# Reading a SUKH-3 interface through minibinder mutations

The surface this binder covers is a patchwork of helix, strand and loop, where leucines and alanines lie among histidines and charged side chains. It belongs to a SUKH-3 domain containing protein from Streptomyces. Every structure and binding outcome here comes from prediction, and none from measurement.

Target sequence: MNQAHQAPQAPQAPGAAQTPPTRPARQPIDRLDVTRFSVAVDAALRDAGWQPGRWDMHRAEVWADTLRAHTSPAGHRHAVFPAAVEAWAEFGGLHIQPPGAGREIAPTPFRIDPLHGLHLARTLGDLGHALETEICPLGEESDGQALLTIDAEGRVYSLDHTGDWYLGPTLDAALSTLVTGALPARLARA

Starting binder: MKFSEKLLEEIKKVLSISNRWYIDEFAPILKHKLGLVLEEDELKELYIYFIKEGYISPEDVDFLD

The binder has 65 residues, and every residue mentioned with a higher number belongs to the target. Each variant adds one mutation to the incumbent, the best design so far, and is judged against it.

## N19S

Binder Asn19 sits in the loop after the first helix, sharing a backbone hydrogen bond with target Asp160 and resting against His161. Our model estimates that N19S boosts binding, so it is carried forward.

Serine keeps both interactions, while binder Asp24 loses touch with target Pro73. The backbone bond evidently does not require asparagine, but the contacts do not explain the gain.

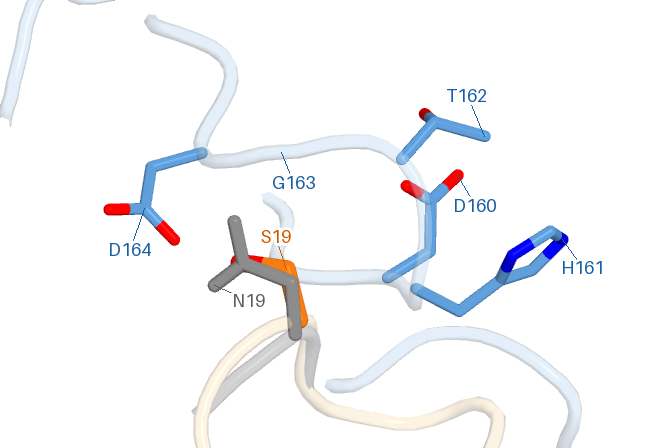
N19S, with the old side chain in gray, the new one in orange and target residues, including Asp160 and His161, in blue. Dashes in these pictures mark polar contacts in a single prediction; the description keeps to bonds found in a majority of the models.

## I17V

Ile17, in the binder's first helix, nestles against target Leu120, Gln145 and Ala146. After I17V, the predicted affinity for the target is lower.

Valine touches Ala146 and Leu147 but misses Leu120 and Gln145, and binder Glu25 loses a hydrogen bond to the Ala121 backbone. One carbon shorter, valine probably fills this largely hydrophobic patch less completely.

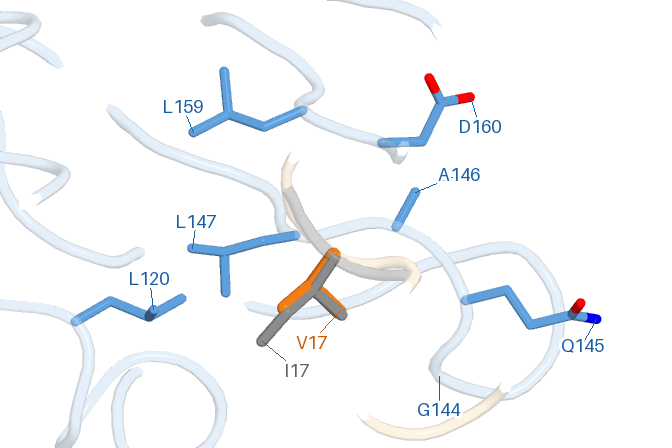
I17V among target Leu120, Gln145, Ala146 and Leu147.

## S16T

Binder Ser16, also in the first helix, lies against target Gln145 and hydrogen bonds to its backbone, while its own backbone pairs with that of His161. The modelled affinity conferred by S16T trails that of the incumbent.

Threonine retains all of this, and new contacts appear elsewhere, including a salt bridge from binder Asp62 to target Arg122. The contacts leave the decline unexplained, though threonine's branched side chain is generally awkward in helices.

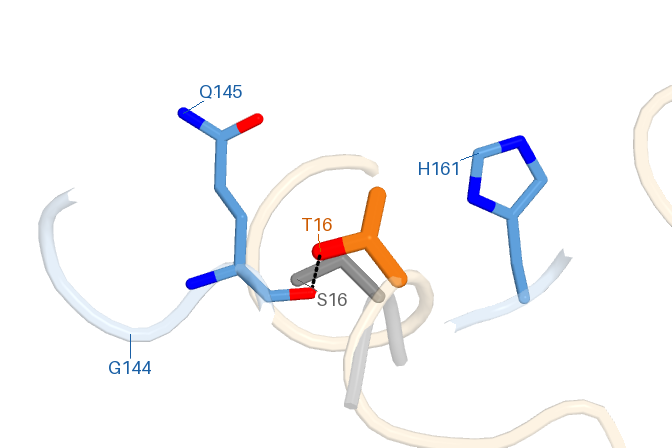
S16T beside target Gly144, Gln145 and His161.

## E59N

Glu59 lies in a loop near the binder's C-terminus and has no stable contact with the target. The model estimates that E59N strengthens binding, and it joins N19S in the incumbent.

Asn59 only grazes target Asp126, and binder Glu25 actually loses its Leu120 contact and its bonds to the Ala121 and Arg122 backbones. Removing a negative charge near Asp126 may relieve repulsion, which would help without any new bond forming.

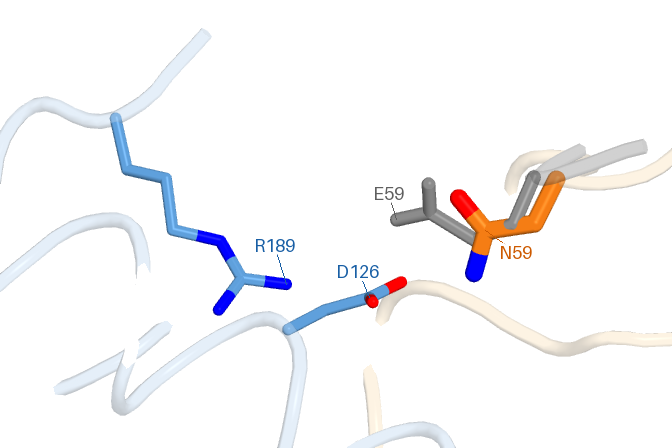
E59N with target Asp126 and Arg189.

## I17K

Lysine now replaces binder Ile17, putting a charge where isoleucine meets target Leu120, Gln145 and Ala146. After I17K, the computed affinity is far lower.

Lysine forms a salt bridge with Glu140, bonds to the Gly144 backbone and touches Ala146 and Leu147. Like valine, however, it gives up Leu120 and Gln145. New polar bonds seem to be poor compensation for a well-fitted hydrophobic side chain, especially if the charge must shed water to make them.

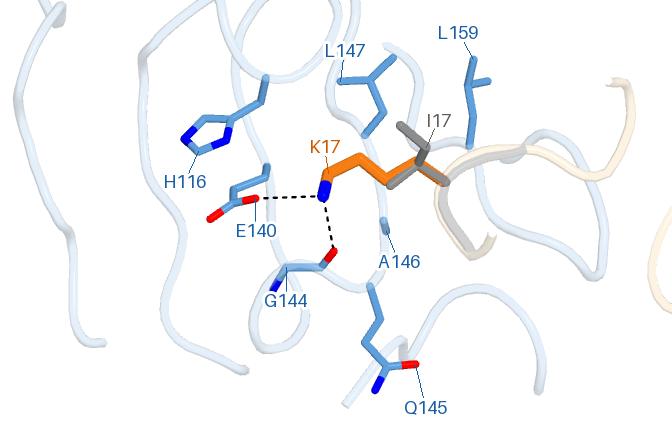
I17K among target Glu140, Gly144, Ala146 and Leu147.

## I29S

Ile29, in the binder's second helix, leans on target His119. The affinity predicted for I29S exceeds that of the incumbent, which becomes N19S/I29S/E59N.

Serine makes only glancing contact with His119 and Leu120, and binder Pro28 parts from Pro73. One helical turn away, though, binder Glu25 recovers its Leu120 contact and its bonds to the Ala121 and Arg122 backbones. The smaller residue may let this neighbor settle more closely.

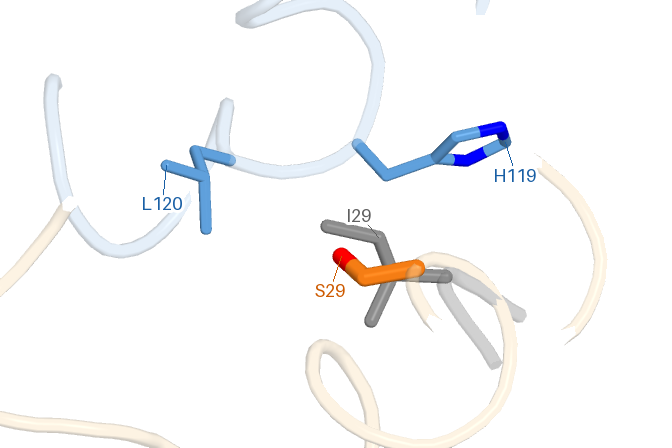
I29S next to target His119 and Leu120.

## Y55E

Tyr55, in a binder loop, rests on target His161 and also hydrogen bonds to it through the binder backbone. Our model estimates that Y55E diminishes binding.

Glutamate scarcely reaches His161, and the hydrogen bond disappears. A broad aromatic ring probably offers the histidine a better surface than a flexible, charged chain can.

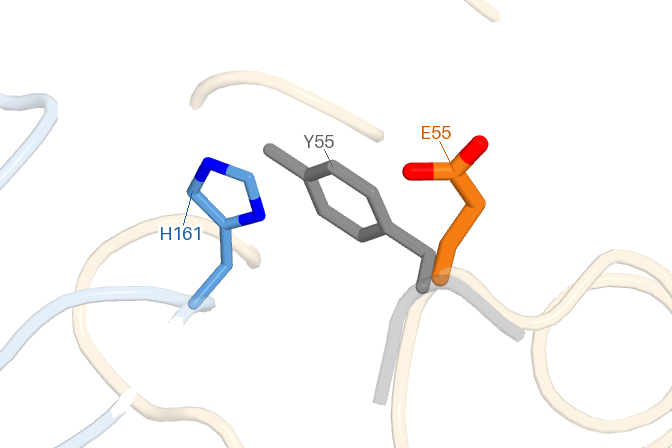
Y55E beside target His161.

## S18Y

Binder Ser18 follows the first helix and only brushes target Thr123, Asp160 and His161. After S18Y, the expected affinity is much lower.

Tyrosine gains contact with Thr123 and Leu159, but binder Ser19 loses its backbone bond to Asp160, and binder Tyr55 loses its hold on His161. The ring appears to push the loop out of position. A residue with few contacts does not necessarily have room to grow.

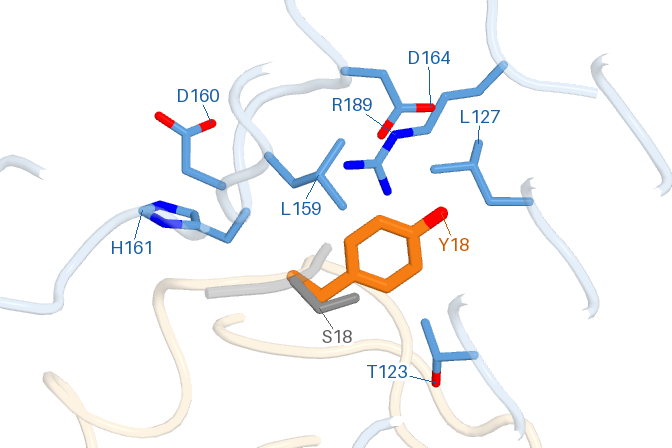
S18Y among target Thr123, Leu159, Asp160 and His161.

## D24A

Asp24, in the binder's second helix, touches target Pro73 and forms a salt bridge with Arg122. The computed affinity with D24A falls far behind the incumbent's.

Alanine still meets Pro73 but cannot pair with the arginine. Elsewhere, binder Tyr22 gains contact with Thr123, and binder Tyr55 loses its bond to His161. The missing charge pair is the likeliest cause of the drop.

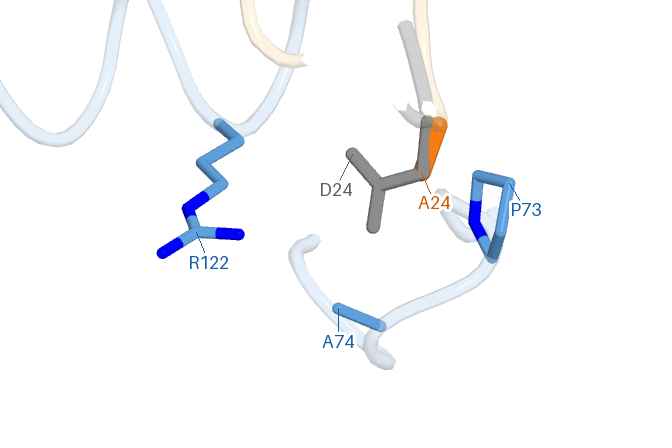
D24A with target Pro73, Ala74 and Arg122.

## I56E

Binder Ile56 is a loop residue that makes only faint contact with target His161. The model estimates that I56E sharply weakens binding.

No reliable bound arrangement emerges, so there are no new contacts to interpret. One possibility is that isoleucine supports the binder's own fold, a hydrophobic job that glutamate would do poorly.

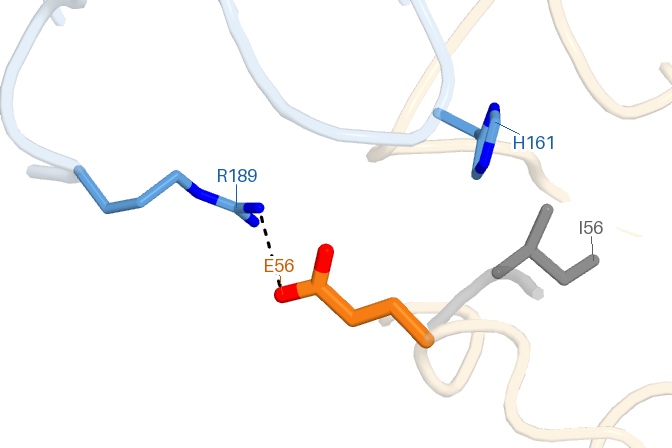
I56E with target His161 and Arg189.

## Y22D

Tyr22, in the loop before the binder's second helix, lies against target Arg122 and Asp126 and hydrogen bonds to the latter. After Y22D, the predicted affinity is far lower.

The model cannot place this variant on the target with confidence. Plausibly the mutation costs twice, removing a ring that lies against the arginine and introducing a negative charge near Asp126.

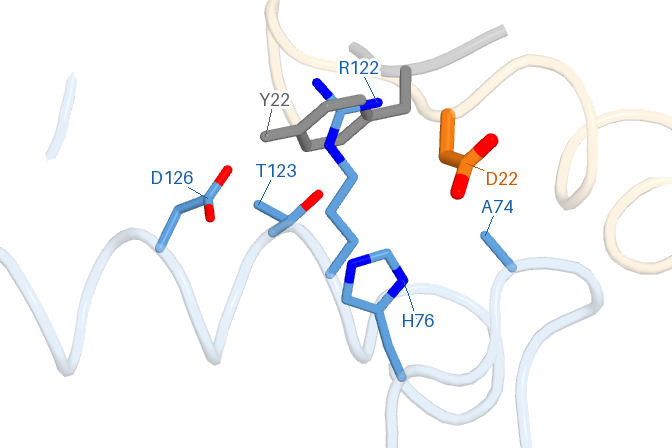
Y22D with target Arg122, Thr123 and Asp126.

## D24P

Proline replaces binder Asp24, the partner of target Pro73 and Arg122. The modelled affinity conferred by D24P trails the incumbent's by a wide margin.

Proline only skims Pro73. Binder Ser16, Trp21 and Tyr22 each lose an interaction, although binder Arg20 and Asp62 gain salt bridges to Asp164 and Arg122, respectively. As with alanine, losing the charge at position 24 probably matters, and proline may also distort the local backbone.

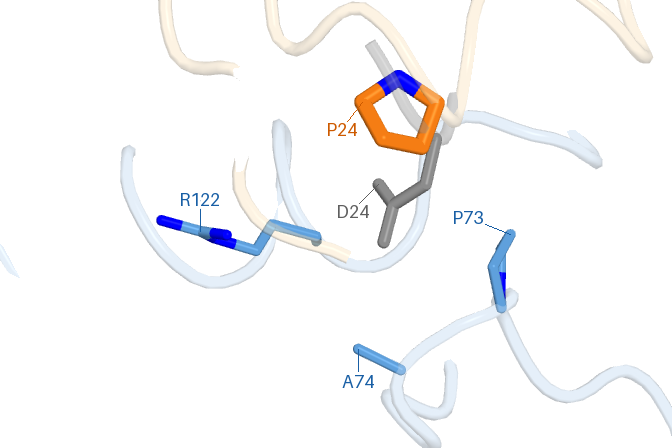
D24P beside target Pro73, Ala74 and Arg122.

## R20I

From the loop between the binder's first two helices, Arg20 hydrogen bonds to the backbone of target Ala190. Our model estimates that R20I greatly diminishes binding.

Isoleucine rests against Arg189 instead, and the bond is gone. This spot at the target's C-terminus seems to suit a long, positively charged hydrogen bond donor better than a short hydrocarbon.

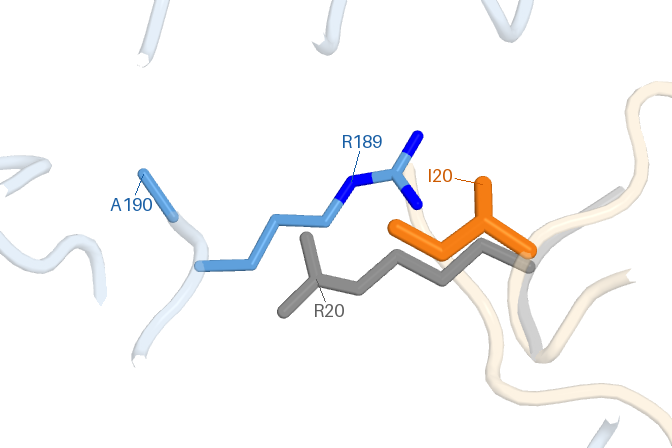
R20I near target Arg189 and Ala190, with the old binder overlaid on the new pose.

## E25Y

Glu25, in the binder's second helix, touches target His119, Leu120 and Arg122. It hydrogen bonds to the backbones of Ala121, Arg122 and Thr123, and to the Thr123 side chain. After E25Y, the computed affinity is much lower.

The prediction yields no trustworthy pose. Glutamate probably caps the start of a target helix, where exposed backbone NH groups welcome a negative charge. A bulky, neutral tyrosine could not reproduce that arrangement.

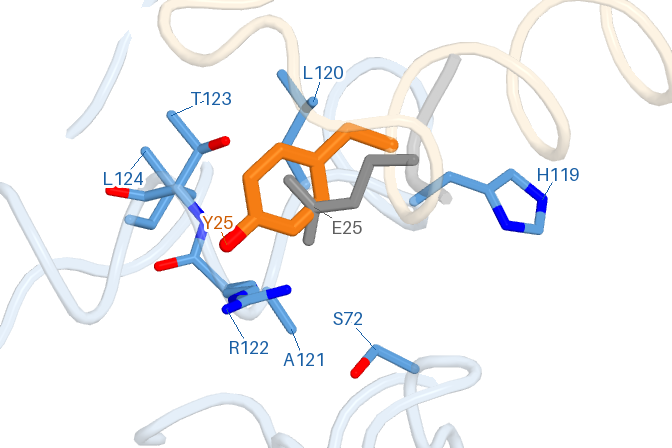
E25Y overlaid on the earlier design's pose, with target His119, Leu120, Ala121, Arg122 and Thr123.

## Y55Q

Glutamine replaces binder Tyr55, which lies against target His161 and bonds to it. The affinity expected from Y55Q falls short of the incumbent's.

Glutamine hardly engages His161, and binder Ser16 loses its bond to the Gln145 backbone. Since neutral glutamine and charged glutamate both fare worse, the missing ring is a better explanation than charge.

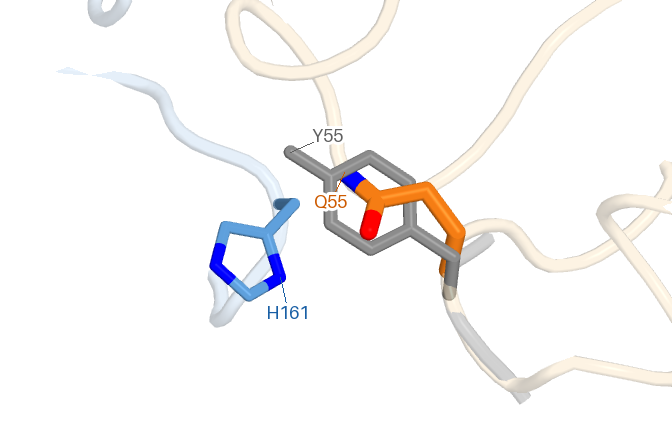
Y55Q next to target His161.

## S18K

Lysine takes the place of binder Ser18, the loop residue in light contact with target Thr123, Asp160 and His161. The model estimates that S18K reduces binding severely.

Lysine touches and hydrogen bonds to Thr123. The backbone bond with Asp160 shifts from binder Ser19 to Ile17, Ser19 leaves His161, and binder Glu25 loses its Ala121 bond. Tyrosine also broke the pairing of Ser19 with Asp160, which suggests that size is the shared problem.

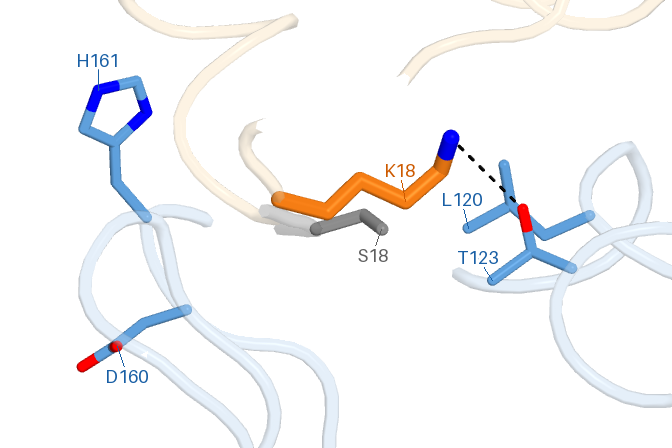
S18K among target Leu120, Thr123, Asp160 and His161.

## S16Y

Tyrosine replaces binder Ser16, which bonds to the backbones of target Gln145 and His161. After S16Y, the predicted affinity is far lower.

The ring lies against both residues and the His161 bond survives, but the Gln145 bond is lost. Binder Lys13 gains a salt bridge to Asp143, while binder Trp21, Glu25 and Tyr55 each lose an interaction. Together with S16T, this suggests that the site prefers a small side chain.

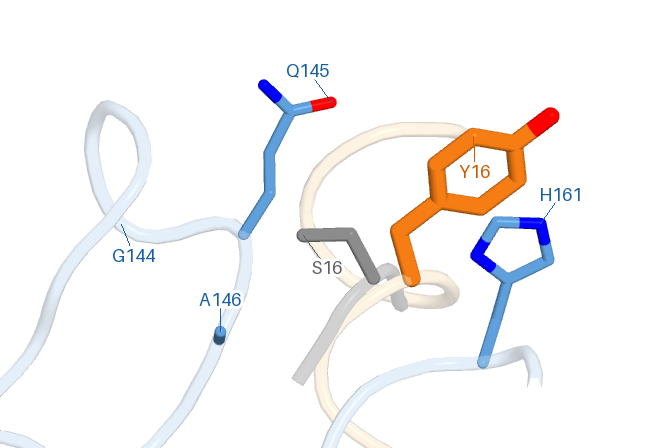
S16Y with target Gly144, Gln145, Ala146 and His161.

## N19S/I29S/E59N

The best design overall carries N19S/I29S/E59N. It is predicted to bind far better than the starting design, and its interface is modelled with confidence.

Final binder: MKFSEKLLEEIKKVLSISSRWYIDEFAPSLKHKLGLVLEEDELKELYIYFIKEGYISPNDVDFLD

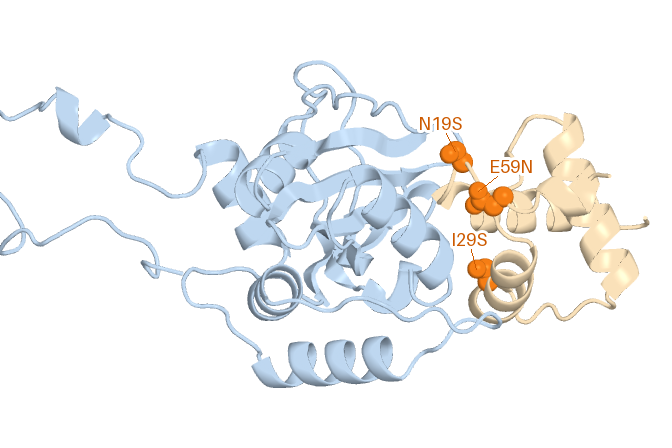
The final complex, with the target in pale blue, the binder in pale orange and the N19S/I29S/E59N side chains as orange spheres.

## What this target wants from a binder

The predictions favor an interface carried mainly by binder positions 16 to 25. Around target Arg122, they call for glutamate at 25 to accept backbone hydrogen bonds, aspartate at 24 for the salt bridge, and tyrosine at 22 to cover the arginine and bond to Asp126. Position 17 does best with a hydrophobic side chain large enough to reach Leu120.

Around target His161, the predictions prefer small serines at 16, 18 and 19, with backbone pairing to Asp160 and His161 intact, and an aromatic ring at 55. They also favor arginine at 20 for the Ala190 backbone, and isoleucine at 56 despite its slight contact. At the edges, a small residue at 29 and a neutral one at 59 come out ahead.

The changes to avoid, on these predictions, are bulk at 16 or 18, charge at 17, acids at 22, 55 or 56, and loss of the charged side chains at 20, 24 or 25. An extra salt bridge or hydrogen bond is not expected to pay off if it displaces these central interactions.